# Nanobody mutations at the surface of a HigB family toxin

The nanobody covers a surface of the target, a type II toxin-antitoxin system HigB family toxin, built from an N-terminal helix, a strand from later in the chain and the helical stretch that follows that strand. Hydrophobic side chains lie here among charged ones.

Target sequence: MHVISEKMLREFWVVHPDSEAPLRAWSRVVNQAKWKTFADVREAIPHADLVGDLTVFNIGENRYRLIVAVHTNRGKVFVRHVLTHPEYDRGQWKEKPSPPRHQSKTKAPQRKDKPE

Starting nanobody: QVQLQESGGGLVQAGGSLRLTCALSERNSSITALGWFRQPPGKEREFVASLTVIEGITHYTDSVKGRFTISRDNAENTLYLQMNSLKTEDTAVYYCAAYERRFGRGSYYSLYWGQGTQVTVSS

Modelled complex:
Amino acid sequence: MHVISEKMLREFWVVHPDSEAPLRAWSRVVNQAKWKTFADVREAIPHADLVGDLTVFNIGENRYRLIVAVHTNRGKVFVRHVLTHPEYDRGQWKEKPSPPRHQSKTKAPQRKDKPE
Amino acid sequence: QVQLQESGGGLVQAGGSLRLTCALSERNSSITALGWFRQPPGKEREFVASLTVIEGITHYTDSVKGRFTISRDNAENTLYLQMNSLKTEDTAVYYCAAYERRFGRGSYYSLYWGQGTQVTVSS
Repeated sequence: MHVISEKMLREFWVVHPDSEAPLRAWSRVVNQAKWKTFADVREAIPHADLVGDLTVFNIGENRYRLIVAVHTNRGKVFVRHVLTHPEYDRGQWKEKPSPPRHQSKTKAPQRKDKPE
Repeated sequence: QVQLQESGGGLVQAGGSLRLTCALSERNSSITALGWFRQPPGKEREFVASLTVIEGITHYTDSVKGRFTISRDNAENTLYLQMNSLKTEDTAVYYCAAYERRFGRGSYYSLYWGQGTQVTVSS
């Protein structure tokens, strides 16, 4: 499987240095894997959980959560989130970003003064 | 965009102490971690310490454990590095850093750096 993007993993371990070794180990396993089903994922990494369309891995003995989209037909694994366990438990990663009032920002023709 | 400014560097004798300060230009609720890094003469920048903003979890490189303490003052929007029992090998330019995470389709990280402050430890 091809991991996209390992840059997000590197950026995370800059401030979470105890995550580097386990994230590198995870990446090596995934880069050598040929997954066709979630059963294949769990055989390779027994603690993997399926949450909706996303797969969740425990990293660093439960200190971190790695959340990915596995695309078996494309042979790709898309990294979506790398979180501390408390950040994961808050559940904000499950929320779709609401379309902000970006229409009003780009078209806030409105007012010469401060909208809000 | 947050701006970072270090201060508190200087010349100190081995065994001495310094407290580095990093002022952040604005509060940003998307900042999830803060850190200190250093660049010794002729070497690459290396990790020193980090602090997670919400959980308060700290990490230290092995060479500074028990000697350095990272902390912050949320009211003054300031990060600190208390450096005790300084050694000549602690001589470096010290940088503070802030990590911003934004949620979108996934997480996006942005890293902000200060300009650095020189710490020189003489024997």

All structures and binding effects here are computed predictions, not experimental measurements. Residues are numbered sequentially along each chain rather than by an antibody scheme.

## F103->T/Y109->F

With the CDR3 mutations F103->T/Y109->F, predicted affinity decreases sharply. In the starting nanobody, F103 rests against target H81, L83, Q92 and W93, while Y109 touches target M8 and hydrogen-bonds to the backbone of target V82. The mutant loses a ring and a hydroxyl at these respective positions, but it cannot be placed reliably, and neither loss can be singled out. The starting design remains the running best.

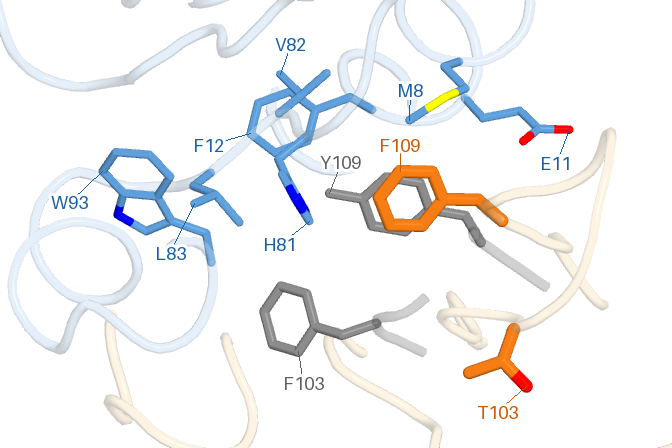
F103->T/Y109->F near target M8, V82, L83 and W93, with old side chains gray, new ones orange and target residues blue. Throughout, dashed lines are the polar contacts of just the one model drawn; the description keeps to bonds found in a majority of the models.

## L34->M/F103->Y

Computed binding goes up with L34->M/F103->Y, which becomes the running best. Binder position 34, in CDR1, has no stable target contact before or after. Binder Y103 keeps an aromatic ring against target L83, Q92 and W93 but leaves H81. The pose shifts, and framework W113 gains contact with target V14. That added packing may help, though the mutations' separate effects are unknown.

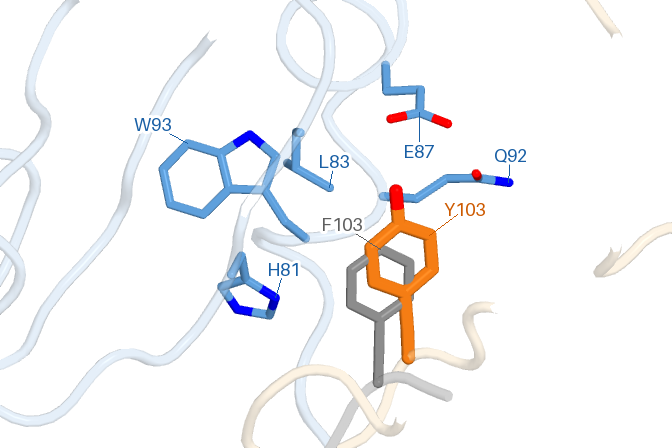
F103->Y beside target H81, L83, Q92 and W93.

## G106->D/Y109->M

G106->D/Y109->M leaves predicted affinity about the same and is not kept. In CDR3, G106 only grazes target R80 and H81, and the aspartate finds no lasting partner. Binder M109 still meets target M8 but loses the hydrogen bond to the V82 backbone. In the shifted pose, binder R101 takes over that bond, possibly compensating, while binder H59 loses a hydrogen bond to target D18.

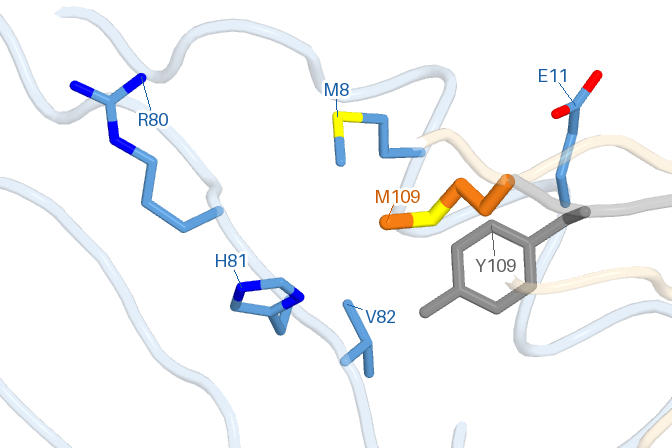
Y109->M with target M8, E11 and V82.

## Y99->T/R101->K

The modelled interface deteriorates with Y99->T/R101->K, so the running best stands. In CDR3, Y99 spreads across target E11, F12, V15 and H16, whereas threonine scarcely reaches V15. Binder K101 preserves arginine's contact with target L83 and its salt bridge to E87, adding a hydrogen bond to the V82 backbone. The lost ring is the likelier cause, although it is not tested alone and the pose also moves.

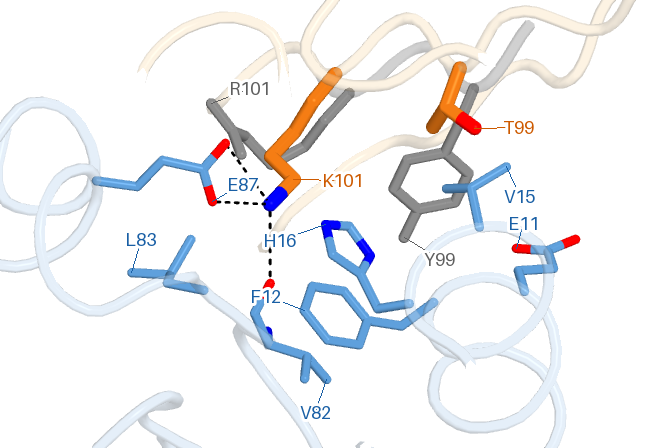
Y99->T/R101->K among target F12, V15, L83 and E87.

## Y103->M

Y103->M makes computed binding go down, and the tyrosine stays. Methionine retains target Q92 and W93 but lets go of L83; a new contact between binder S107 and target H81 does not make up the difference. A flat, rigid ring probably spans the target's strand and helix better than a flexible chain.

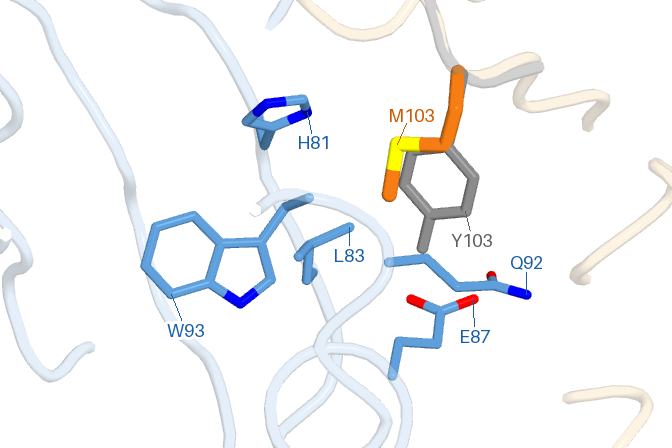
Y103->M facing target L83, Q92 and W93.

## Y109->S

Predicted affinity increases with Y109->S, making this mutant the running best. Serine gives up the hydrogen bond to target V82 and only brushes M8 and E11. As the pose shifts, binder R101 bonds to the target V82 backbone, binder Y103 reaches target H81, and binder T32 meets target E87. Binder E55 also escapes the like charge of E87, though the binder loses a hydrogen bond to target D18 and packing against H16.

A small side chain may let CDR3 settle better. However, the earlier mutant carrying M109 shares several of these changes without a gain, so the contacts explain the result only partly.

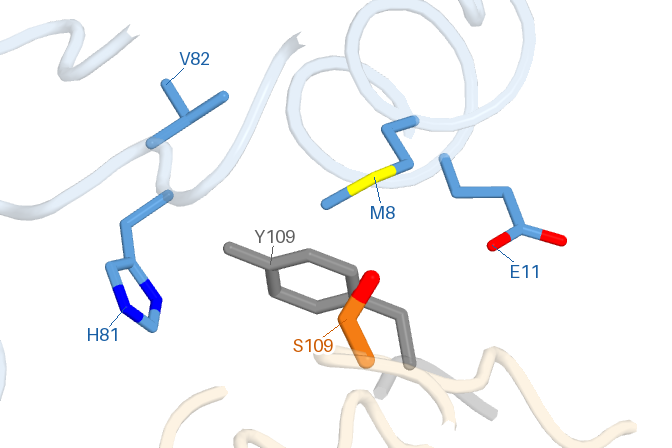
Y109->S near target M8, E11, H81 and V82.

## E55->D/R101->T

With E55->D/R101->T the modelled interface improves, and both mutations are carried forward. In CDR2, E55 hydrogen-bonds to target T84 and lies against P86, while the shorter aspartate just skims P86. Binder T101 surrenders arginine's salt bridge to target E87 and its bond to the V82 backbone.

Binder I54 gains packing against target P86 and E87, although binder T32 and Y108 lose contacts. Shorter side chains may let the isoleucine seat more closely, and exposed polar bonds often contribute little because water competes for them. Still, the contacts alone do not clearly explain the gain.

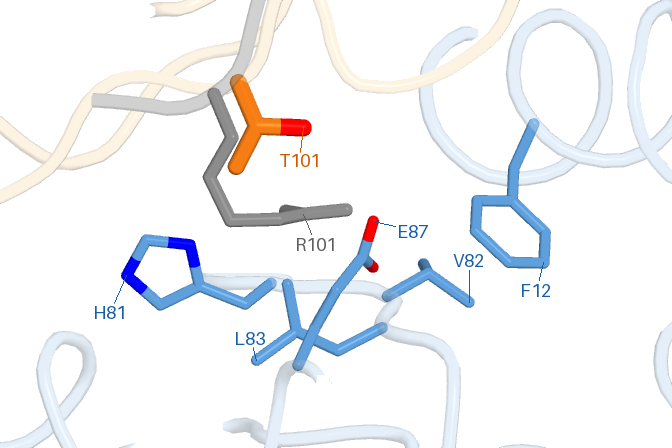
R101->T with target H81, V82, L83 and E87.

## H59->F

Computed binding holds steady with H59->F, which is not adopted. At this CDR2 position, either ring lies against target P17 and D18, suggesting that histidine's polar atoms add little in this design.

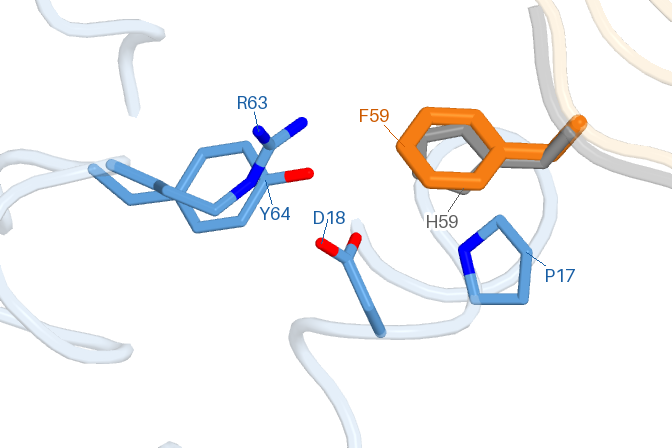
H59->F beside target P17 and D18.

## Y103->E

Y103->E causes a large decrease in predicted affinity and is discarded. Packing against target H81, L83, Q92 and W93 disappears, and the new carboxylate sits close to target E95. Lost nonpolar contact and charge repulsion probably both contribute.

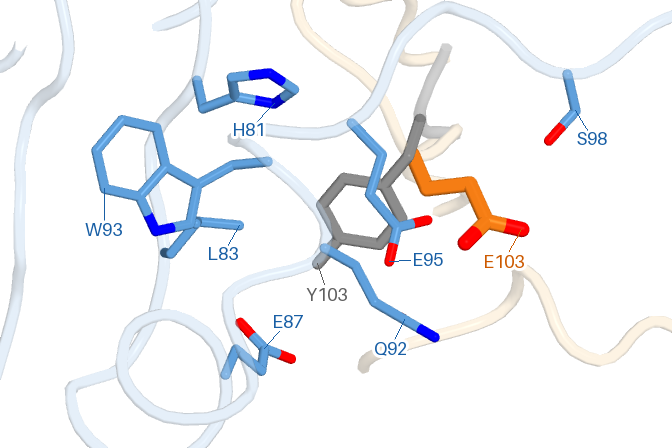
Y103->E among target L83, Q92, W93 and E95.

## S107->N/L111->R

For the CDR3 pair S107->N/L111->R, computed binding goes down steeply, leaving the running best unchanged. Binder position 107 has no stable contact either way. Binder L111 lies against target E11 and V14, but arginine keeps only V14 and forms no salt bridge with E11. Binder Y103 also loses target H81. A compact hydrophobic side chain may suit this helix face better, though an effect of the asparagine cannot be excluded.

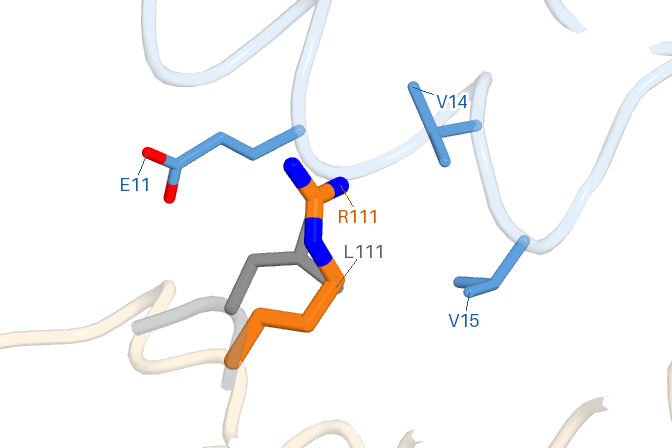
L111->R next to target E11, V14 and V15.

## Y103->L

The modelled interface deteriorates with Y103->L, and tyrosine is retained. Leucine touches the same target residues, H81, L83, Q92 and W93, so the list of partners does not explain the loss. A broad aromatic face may fit them more closely than a branched aliphatic group.

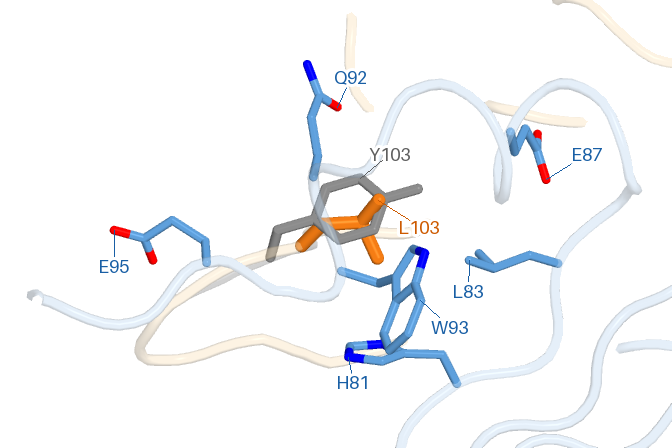
Y103->L facing target H81, L83, Q92 and W93.

## S50->R/L111->P

S50->R/L111->P greatly decreases predicted affinity and is dropped. In the running best, CDR2 residue S50 touches target V15 and hydrogen-bonds to its backbone, while binder L111 covers target E11 and V14. No reliable pose emerges for the mutant. Arginine may be too bulky for the serine's place, and proline may distort CDR3, but both explanations are conjecture.

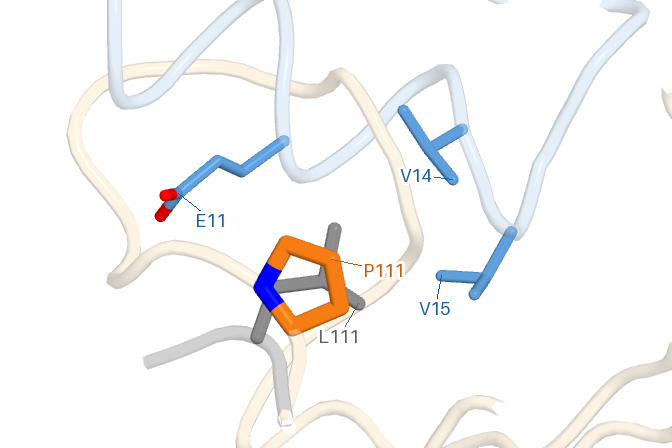
L111->P overlaid on the earlier design's pose, with target E11, V14 and V15.

## H59->I/L111->K

Under H59->I/L111->K, the modelled interface deteriorates severely, and neither mutation is kept. The mutant replaces the ring against target P17 and D18 and puts a charge where leucine meets target E11 and V14. Its pose is too uncertain to read new contacts from. Like the other replacements of binder L111, it hints that leucine matters, but each comes with another mutation.

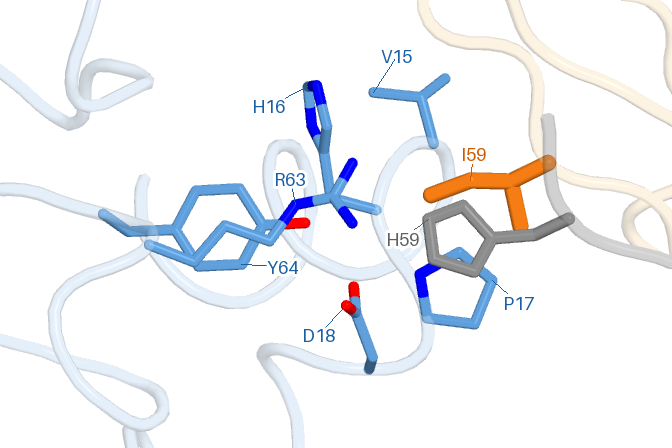
H59->I near target H16, P17 and D18.

## T32->A/S50->G

Computed binding goes down with T32->A/S50->G, so the running best holds. CDR1 position 32 has only a glancing contact with target E87 as either residue. Binder G50 loses both the packing and the backbone hydrogen bond at target V15, which is the more plausible source of the decline.

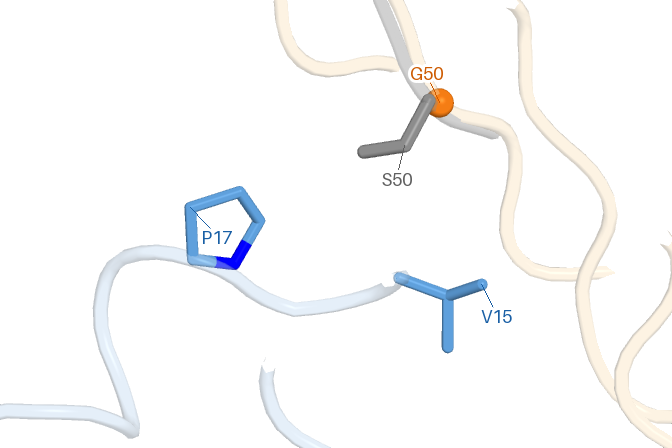
S50->G beside target V15 and P17.

## S50->N

Predicted affinity is essentially unchanged by S50->N, and serine stays. Asparagine preserves the hydrogen bond to the target V15 backbone. Packing on V15 is lost from binder positions 33 and 50 but gained from framework F37. Set beside the glycine mutant, this suggests that the hydrogen bond matters more than which small polar residue supplies it.

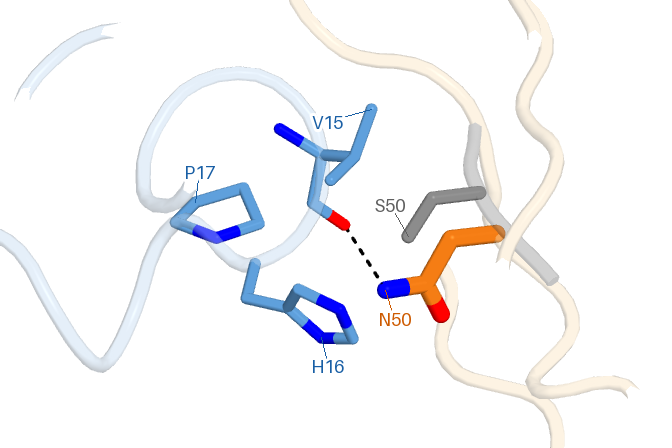
S50->N with target V15, H16 and P17.

## D55->W/S107->G

With D55->W/S107->G, predicted affinity decreases, and the mutant is set aside. Binder W55 covers target P86 and E87, where aspartate hardly makes contact, and binder G107 grazes target H81. In the shifted pose, binder Y103 hydrogen-bonds to target E87, and binder G104 to target H81 and Q92. Binder I54, however, loses target P86, E87 and R90. The tryptophan may displace isoleucine packing that is worth more than the new bonds.

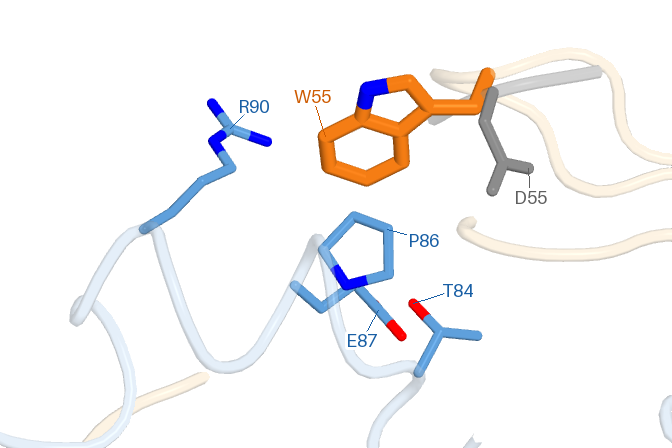
D55->W near target T84, P86, E87 and R90.

## The final design and what the predictions favor

The best design overall carries L34->M/E55->D/R101->T/F103->Y/Y109->S. Its predicted affinity is far higher than that of the starting nanobody, and its interface is modelled with confidence.

Final sequence: QVQLQESGGGLVQAGGSLRLTCALSERNSSITAMGWFRQPPGKEREFVASLTVIDGITHYTDSVKGRFTISRDNAENTLYLQMNSLKTEDTAVYYCAAYETRYGRGSYSSLYWGQGTQVTVSS

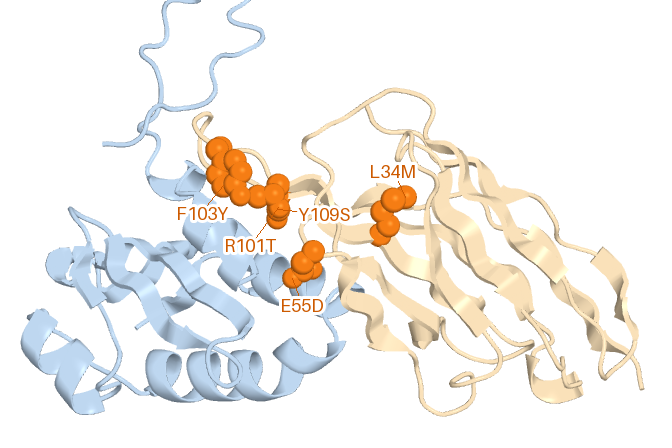
The whole final complex, with the target pale blue, the binder pale orange and side chains that differ from the start as orange spheres.

The predictions favor hydrophobic and aromatic cover over the target's N-terminal helical region. Binder Y99 lies on target E11, F12 and V15, and binder L111 on E11 and V14, although support for both comes from paired mutations. Binder A33, F37, F47 and W113 complete the cover around target V14, V15 and P17. Binder position 50 suits a small hydrogen-bond donor, serine or asparagine, facing the target V15 backbone. Binder position 59 accepts either histidine or phenylalanine against target P17 and D18.

Across the rest of the site, the clearest preference is for an aromatic ring at binder 103, against target H81, L83, Q92 and W93, where tyrosine outperforms methionine, leucine and especially glutamate. The predictions also favor binder I54 resting on target P86, E87 and R90, with short side chains at binder 55, 101 and 109.

They disfavor negative charge at binder 103 and, less certainly, shrinking 99, charge or proline at 111, glycine or arginine at 50, and bulk at 55. Extra hydrogen bonds and salt bridges do not by themselves raise computed binding on this surface.